The starting design is a nanobody modelled against 4a-hydroxytetrahydrobiopterin dehydratase from Paramecium, with all three CDR loops gathered around a target helix and the stretch of chain that follows it.

The target sequence, possibly one domain of the protein: MSIQNGNQLQYVSQLVQMSLNCLQILLFKLTFSMLHHFSKYRFTLNKVANLDSIKVFIKDLKDVASIVPSKLDETEVQLSLQIHALEKNWKINSKSLAKEYKFETFKQAFVFMNTVSHLADQMSHYPKWINVYNKLSVEITTQDVSGISVKDVLLAYLMESTYKDVKELNPEHVGEISKVSAPQLLQNWNANFTQYQEILKKNVHKL

The starting binder: QVQLQESGGGLVQAGGSLRLSCAASGNTDGTKSYGWYRQAPGKEREFVAAILWSGRIYYADSVKGRFTISRDNAKNTVYLQMNSLKPEDTAVYYCASLKGDYWGQGTQVTVSS

Computed backbone of the complex, before any changes:
């Protein structure tokens, strides 16, 4: 939370110069403009610090099918992508997440799709995709909510992780990864929320 | 470029254990998937174990249940714990990137009966 004053007094003042971060909390009292600006940062920090709408711990992919999806708003989608390091690679459309993949060979593209197909079956959530030779266009949406849910973000996360595995294999041996589970991926997914919250706590203290 | 250095080989009696290490140095960006291979005299090099970027792990059938591959990302080091060693495990063991572009010098493992 914002700074508690020294000697039990807390001051918010337009005259107080503070380093502002979109994730930081501070209350302005001296002018409407400064108070409005500071309240906007506090609202943003509170929404980011409260991850309940996007926080989903998953022990096993088959449990994903039982999750009742909720539509994420644009800020929640952006934050969820950020937390899982997907924001540079995935495009946010109005109702979907999208990415264009390119591979060195068709075999790599097919092994990627085959591996992802096993993951999608386990979670009962599937992409829309079009493969042309070594290119794959992907679009992920949750039709039940006419938009993007945490299931879409999880599938995108699994696809990016699978893509990194496929890229580091000898093309002649790529066909052997499709049936191997990756329990570490789910542990990392779950841990990303905790790690992000610790970053937020550090940034709040810098105000 | 990546340099790979194996260590931990040696002589051990059947039923014994050894732990091999593979330290990766240089620019390891984009090279996080590694494997162990071995070559016995007069035989072709064969796959032993691999760990991918995601943490997915593979073993050759001949070593499943006896060998364990692991990774310490802070040290850029991959390990091969070899238990219940057999004379058939005698070979030069190599660490390599799974893309095949980087190889270590190899370390000798000898299992005596």
């Amino acid at each position: 939370m914002s700074i508690q004053n020294g000697n039990q007094l807390q001051y918010v003042s337009q005259l107080v110069q503070m380093s502002l971060n979109c994730l930081q909390i501070l209350l302005f009292k001296l002018t409407f403009s400064m108070l409005h600006h500071f309240s906007k940062y506090r609202f943003t920090l509170n929404k980011v610090a409260n991850l309940d709408s996007i926080k989903v711990f998953i022990k096993d992919l088959k449990d994903v099918a039982s999750i009742v999806p909720s539509k994420l708003d644009e800020t929640e989608v952006q934050l969820s992508l950020q937390i899982h390091a997907l924001e540079k690679n995935w495009k946010i459309n109005s109702k979907s997440l999208a990415k264009e993949y390119k591979f060195e060979t068709f075999k790599q593209a097919f092994v990627f799709m085959n591996t992802v197909s096993h993951l999608a079956d386990q979670m009962s959530h599937y992409p829309k995709w079009i493969n042309v030779y070594n290119k794959l266009s992907v679009e992920i949406t949750t039709q039940d909510v006419s938009g993007i849910s945490v299931k879409d973000v999880l599938l995108a996360y699994l696809m990016e992780s699978t893509y990194k595995d496929v890229k580091e294999l000898n093309p002649e041996h790529v066909g052997e990864i499709s049936k191997v589970s990756a329990p570490q991926l789910l542990q990392n997914w779950n841990a990303n929320f905790t790690q992000y919250q610790e970053i937020l706590k550090k940034n709040v203290h810098k105000l | 470029q990546v340099q790979l250095q194996e260590s931990g080989g040696g002589l051990v009696q059947a039923g014994g254990s050894l732990r091999l290490s593979c330290a990766a140095s240089g620019n390891t960006d984009g090279t996080k998937s590694y494997g162990w291979y071995r070559q016995a005299p007069g035989k072709e090099r064969e796959f032993v174990a691999a760990i991918l970027w995601s943490g997915r792990i593979y073993y050759a059938d001949s070593v499943k249940g006896r060998f364990t591959i692991s990774r310490d990302n802070a040290k850029n080091t991959v390990y091969l714990q070899m238990n219940s060693l057999k004379p058939e495990d005698t070979a030069v063991y190599y660490c390599a990137s799974l893309k095949g572009d980087y190889w270590g010098q190899g370390t000798q493992v000898t299992v005596s009966s």

Every structure and binding effect here is a computational judgment, with nothing measured. Numbering runs sequentially along each chain and follows no antibody scheme; the binder residues discussed are all numbered below 100, the target residues above 100.

The binder's Lys32 and Ser33 in CDR1 hydrogen-bond to target Glu168. CDR2 surrounds target Asp165, while Leu98 and Lys99 in CDR3 pair their backbones with target Asn170 and Glu168.

What happens if we mutate leucine 52 to phenylalanine, arginine 56 to leucine and tyrosine 59 to glutamate, all in CDR2? Leu52 rests on target Asp165, Arg56 forms a salt bridge with Asp165 and touches Val180, and Tyr59 has no steady partner. Predicted affinity rises sharply, and this candidate becomes the running best. The pose shifts: Phe52 adds target Leu169, Leu56 nestles among Leu119, Thr162, Ala182 and Leu185, and the backbones of Glu59 and Ile57 pair with Ser178, Lys179 and Ser181. Nonpolar burial and backbone pairing probably outweigh the lost salt bridge and CDR1 contacts, though no single mutation can take the credit.

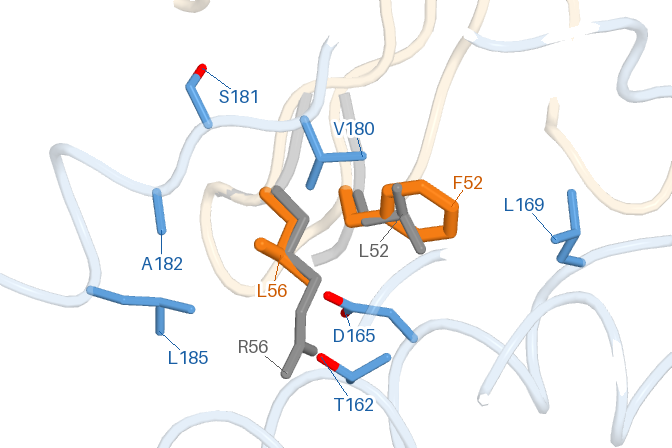
Arginine 56 to leucine and leucine 52 to phenylalanine near target Asp165, Leu169 and Leu185, with old side chains gray, new ones orange and target residues blue. Only one of the repeated predictions is pictured each time, with dashes for its possible hydrogen bonds; the text goes by what most predictions agree on, which may be fewer bonds.

How does leucine 56 to lysine fare, given that the leucine touches target Leu119, Thr162, Ala182 and Leu185? It is predicted to destabilize the complex greatly. Lys56 gains a salt bridge to Asp165 and a hydrogen bond to Ser161 but leaves both target leucines, suggesting that this patch values nonpolar contact above charge pairing.

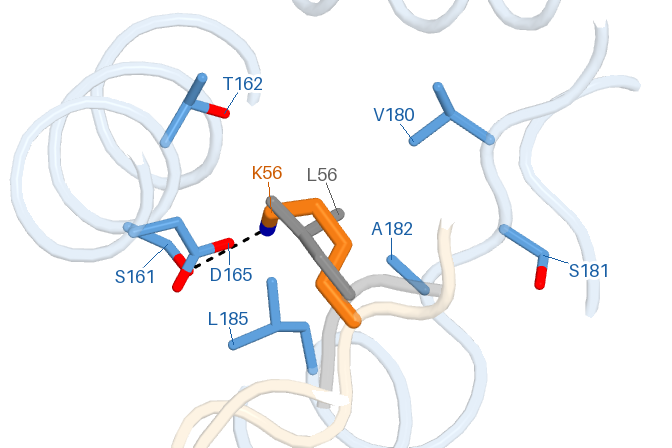
Leucine 56 to lysine, with target Ser161, Asp165 and Leu185.

What about lysine 32 to asparagine, phenylalanine 52 to tyrosine and serine 54 to phenylalanine? Lys32 grazes target Glu168, Phe52 covers Asp165 and Leu169, and Ser54 hydrogen-bonds to Asp165. The predicted effect is strongly negative. The binder shifts, and none of the new residues holds a steady contact, perhaps because the added bulk does not fit against the helix.

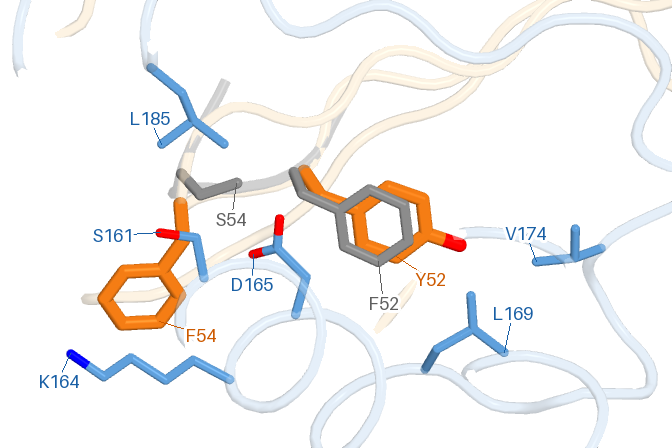
Serine 54 to phenylalanine and phenylalanine 52 to tyrosine near target Asp165 and Leu169.

Binder Glu59 pairs its backbone with target Ser178 and Lys179 and lies against that lysine. What does glutamate 59 to tyrosine do? Predicted affinity falls. The pairing survives, but the binder's framework Asp61 loses its backbone bond to target Glu176. A negative side chain may suit the neighboring lysine better, even without a steady salt bridge.

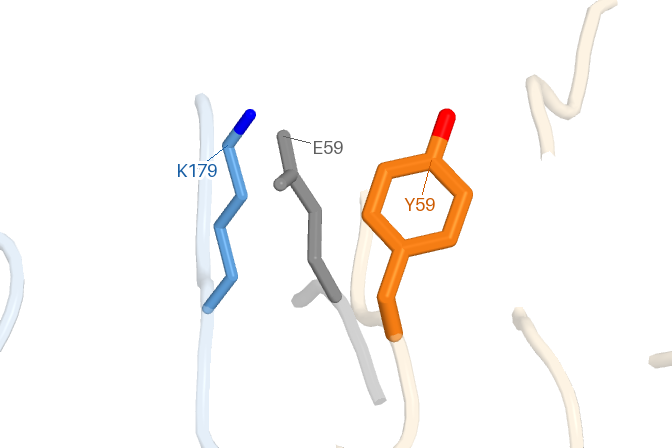
Glutamate 59 to tyrosine beside target Lys179.

And if glutamate 59 to tyrosine comes with isoleucine 57 to threonine, at a position whose backbone bonds to target Ser181? Against the running best, the pair is computed to be highly unfavorable. Both positions keep their backbone bonds, and Asp61 again loses its own to Glu176. These contacts do not explain the size of the drop.

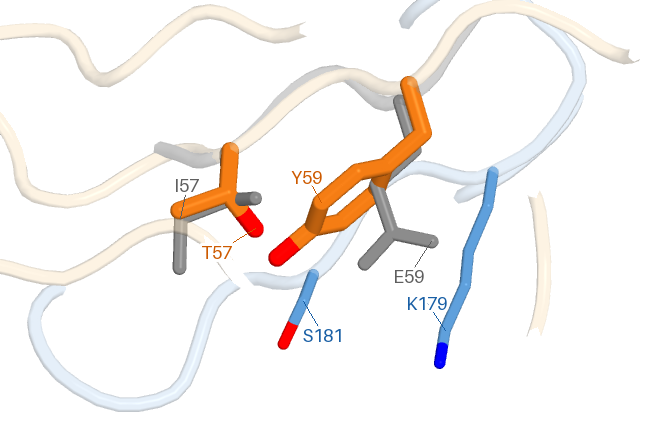
Glutamate 59 to tyrosine and isoleucine 57 to threonine, with target Lys179 and Ser181.

What if isoleucine 57 to threonine instead accompanies phenylalanine 52 to leucine, replacing the ring on target Asp165 and Leu169? The predicted effect is negative. Both positions retain their partners, but the pose moves and binder Leu98 loses Leu169 and Asn170. The larger nonpolar side chains may help seat the binder.

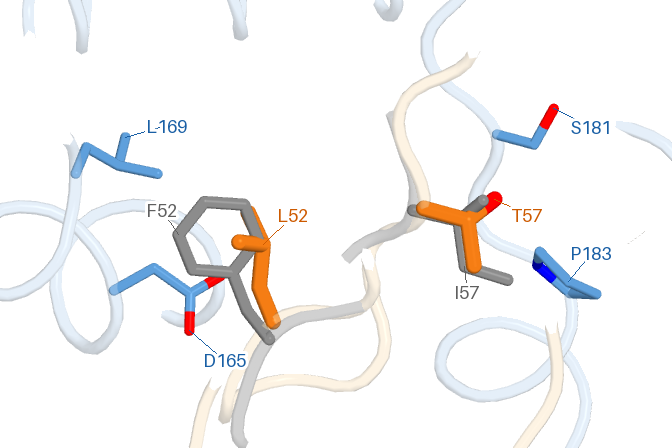
Isoleucine 57 to threonine and phenylalanine 52 to leucine near target Asp165, Leu169 and Ser181.

How does the complex respond to leucine 56 to arginine with leucine 98 to proline? Leu56 occupies the patch by target Leu185, while Leu98 touches Leu169 and bonds to the Asn170 backbone. Predicted affinity falls steeply. Arg56 makes hydrogen bonds and a salt bridge to Asp165, but Pro98 only brushes the target. Proline has no backbone NH to donate, and arginine brings charge to a largely nonpolar patch, so either could be responsible.

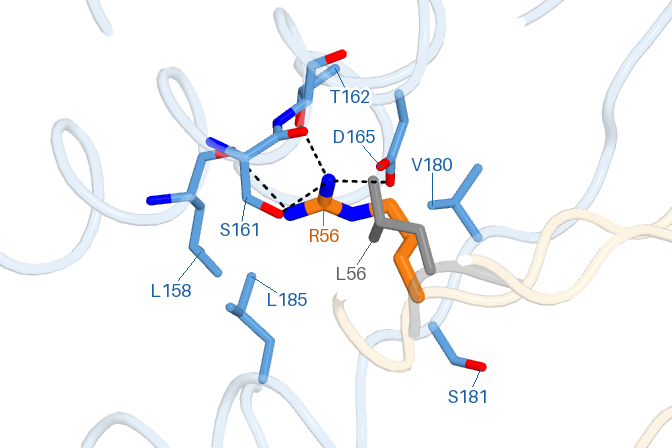
Leucine 56 to arginine among target Leu158, Ser161, Thr162 and Asp165.

What would you expect from serine 33 to isoleucine plus glutamate 59 to histidine? Ser33 skims target Glu168, and Glu59 lies along Lys179. This candidate is predicted to destabilize the complex. Ile33 finds no steady partner, and His59 keeps the backbone pairing but no longer rests against the lysine, consistent with a preference for glutamate there.

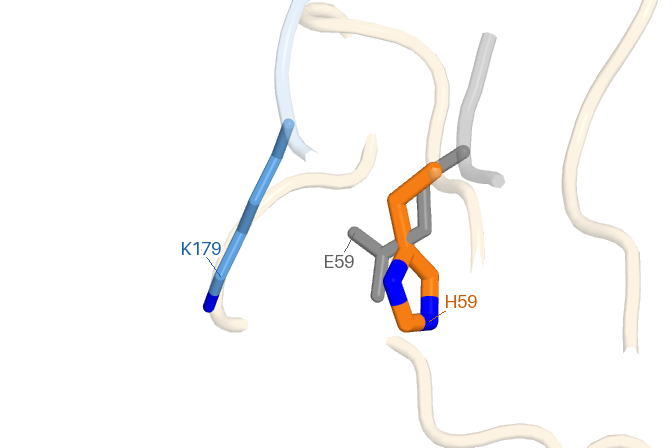
Glutamate 59 to histidine beside target Lys179.

Binder Ile57, Glu59 and Leu98 all hydrogen-bond to the target's backbone. What follows from isoleucine 57 to glutamate, glutamate 59 to tryptophan and leucine 98 to arginine? The combination is computed to be very unfavorable. Glu57 adds a hydrogen bond to Ser181, but Trp59 loses the backbone bond to Lys179, and Arg98 gives up Leu169 and Asn170. Side chains apparently matter even where the backbone does the bonding.

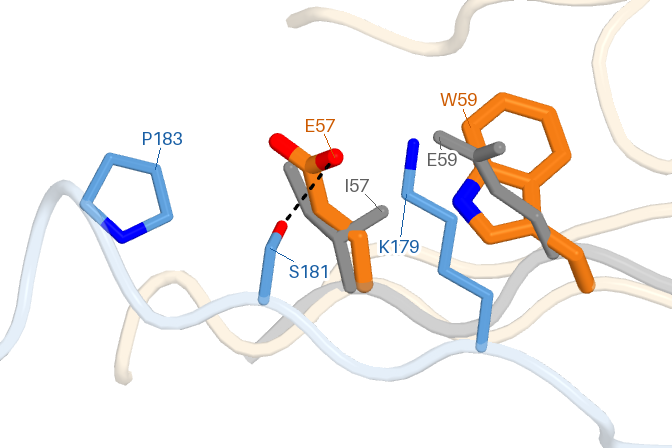
Glutamate 59 to tryptophan and isoleucine 57 to glutamate, with target Lys179, Ser181 and Pro183.

Where do serine 54 to methionine and leucine 98 to tyrosine lead? The serine hydrogen-bonds to target Asp165, and the leucine sits against Leu169. Predicted affinity falls. Met54 spreads over Ser161, Lys164 and Asp165, and Tyr98 bonds to His173, but binder Leu56 loses Ala182 and Tyr58 loses Val174. The larger residues may gain contacts at the expense of the overall fit.

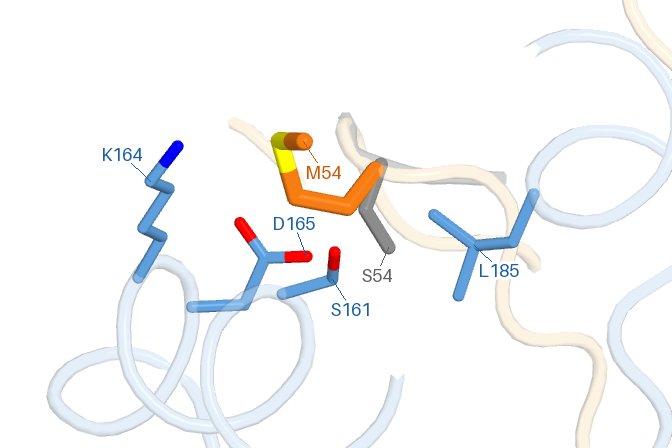
Serine 54 to methionine near target Ser161, Lys164 and Asp165.

In CDR2, Tyr58 hydrogen-bonds to target Thr115 and contacts Val174, Ile177 and Val180. What does tyrosine 58 to leucine bring? It is predicted to stabilize the complex and joins the running best. Leu58 gives up the hydrogen bond and Val174 but still touches Thr115, Ile177 and Val180, while binder Lys99 gains a backbone bond to Glu168. A smaller aliphatic side chain plausibly fits this mostly nonpolar surface more comfortably.

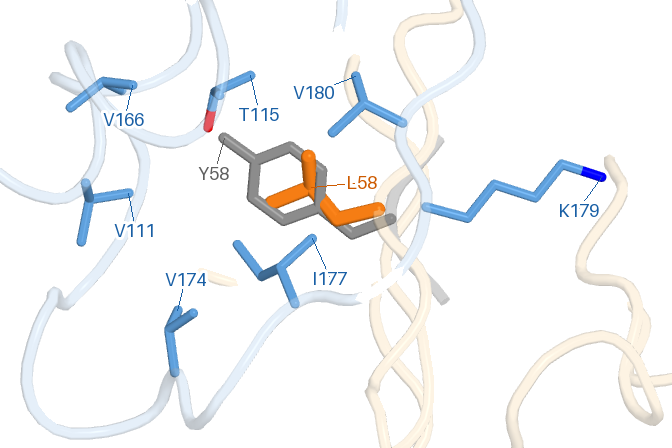
Tyrosine 58 to leucine among target Thr115, Val174, Ile177 and Val180.

How about glycine 30 to serine in CDR1 with tryptophan 53 to arginine in CDR2? Gly30 has no steady contact, and Trp53 hardly reaches target Asp165. The predicted effect is positive, and both mutations are carried forward. Arg53 forms a salt bridge with target Glu168, while Ser30 remains unengaged. The new charge pair is the likelier cause, although neither mutation is tested alone.

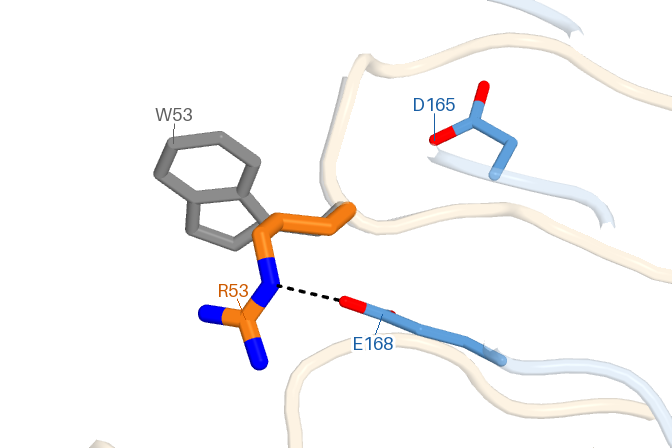
Tryptophan 53 to arginine, with target Asp165 and Glu168.

Binder Ser54 now touches target Leu185 as well as bonding to Asp165. What comes of serine 54 to leucine? The mutation is computed to be unfavorable. Leu54 contacts Ser161, Lys164 and Asp165 but can hydrogen-bond only through its backbone, and Leu56 loses Thr162, Ala182 and Leu185. As in the candidates with phenylalanine or methionine here, bulk seems to unsettle Leu56.

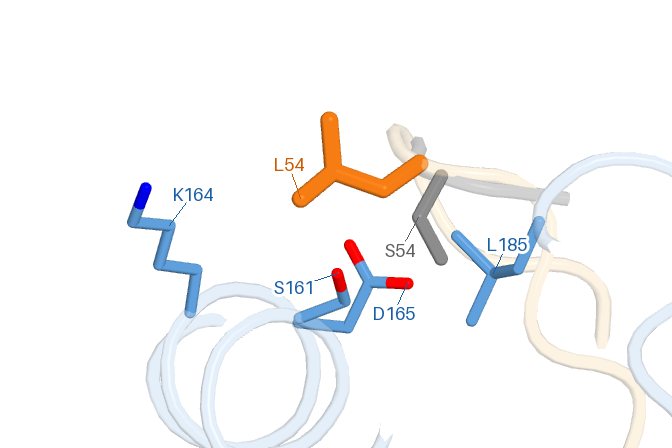
Serine 54 to leucine near target Lys164, Asp165 and Leu185.

What happens with serine 33 to histidine, leucine 56 to tyrosine and leucine 98 to arginine? In the running best, Ser33 hydrogen-bonds to target Glu168, Leu56 fills the patch by Leu185, and Leu98 holds Leu169 and Asn170. Predicted affinity falls a long way. The binder cannot be placed reliably, so there are no contacts to interpret; disturbing all three loops together may be too much.

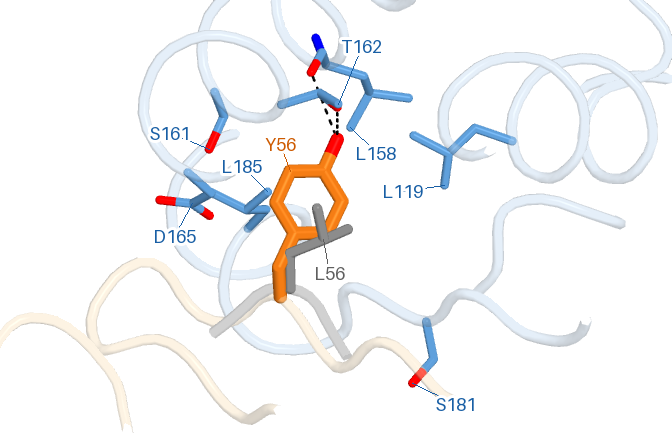
Leucine 56 to tyrosine, with target Leu119, Thr162 and Leu185.

How do phenylalanine 52 to arginine and leucine 56 to methionine compare with the running best? Phe52 lies on target Asp165 and Leu169, and Leu56 on Thr162, Val180, Ala182 and Leu185. Together they are predicted to destabilize the complex. Arg52 keeps both partners and adds a hydrogen bond to Thr115, while Met56 touches only Leu119 and Val180. Poorer filling of the patch or a charge beside Leu169 could account for the loss.

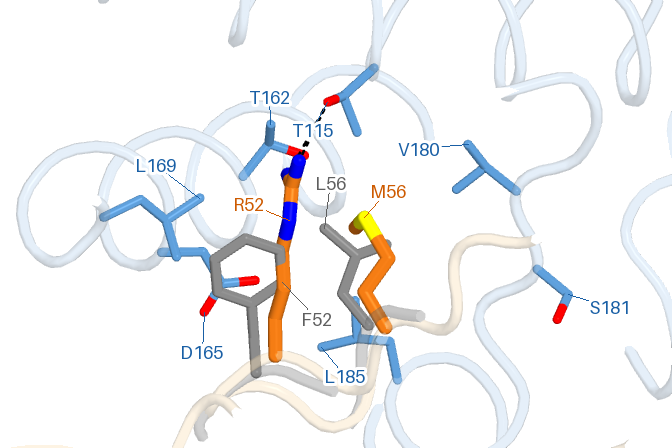
Leucine 56 to methionine and phenylalanine 52 to arginine near target Thr115, Leu169 and Val180.

What does leucine 56 to alanine alone do in that same patch? Its predicted effect is negative. Ala56 makes only glancing contact with target Asp165, Ser181, Ala182 and Leu185, so a methyl group is probably too short to fill the space.

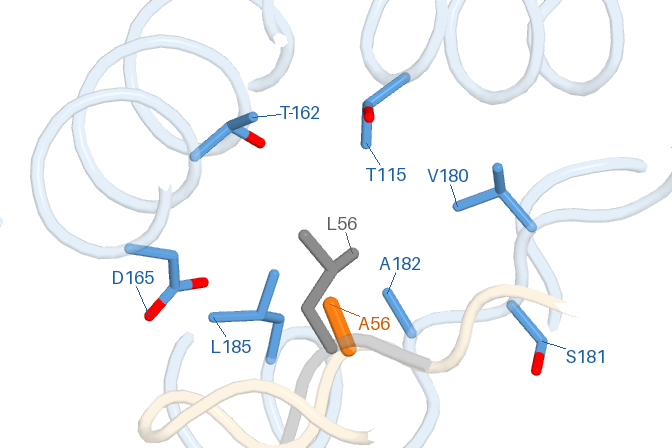
Leucine 56 to alanine among target Thr162, Val180, Ala182 and Leu185.

The overall best design carries glycine 30 to serine, leucine 52 to phenylalanine, tryptophan 53 to arginine, arginine 56 to leucine, tyrosine 58 to leucine and tyrosine 59 to glutamate. Its interface is confidently modelled, and its predicted affinity is far above that of the start.

Its sequence: QVQLQESGGGLVQAGGSLRLSCAASGNTDSTKSYGWYRQAPGKEREFVAAIFRSGLILEADSVKGRFTISRDNAKNTVYLQMNSLKPEDTAVYYCASLKGDYWGQGTQVTVSS

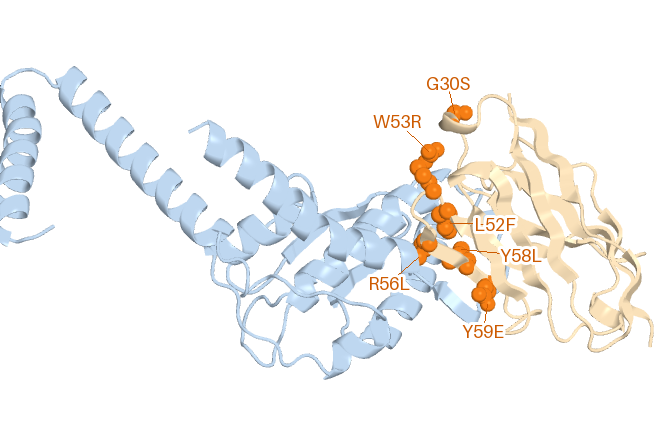
The whole final complex, with the target pale blue, the binder pale orange and side chains that differ from the start as orange spheres.

Against this target, the predictions favor an interface led by CDR2, with nonpolar side chains of matching size: Phe52 on target Leu169, Leu56 among Thr162, Val180, Ala182 and Leu185, and Leu58 against Thr115 and Ile177. They also favor backbone pairing from binder Ile57 and Glu59 to target Ser181, Ser178 and Lys179, with the glutamate beside the lysine. The target's acidic residues appear best met by a small Ser54 at Asp165 and by Arg53 and Ser33 at Glu168. In CDR3, Leu98 and Lys99 hold the end of the target helix, supported by framework Tyr37 and Phe47 on the following loop.

The predictions disfavor a positive charge or a very short side chain at binder position 56, bulk at 54 and aromatic residues at 59. Candidates replacing Leu98 also fare worse, though always alongside other mutations. Extra hydrogen bonds and salt bridges are not expected to pay when they cost nonpolar fit or backbone pairing.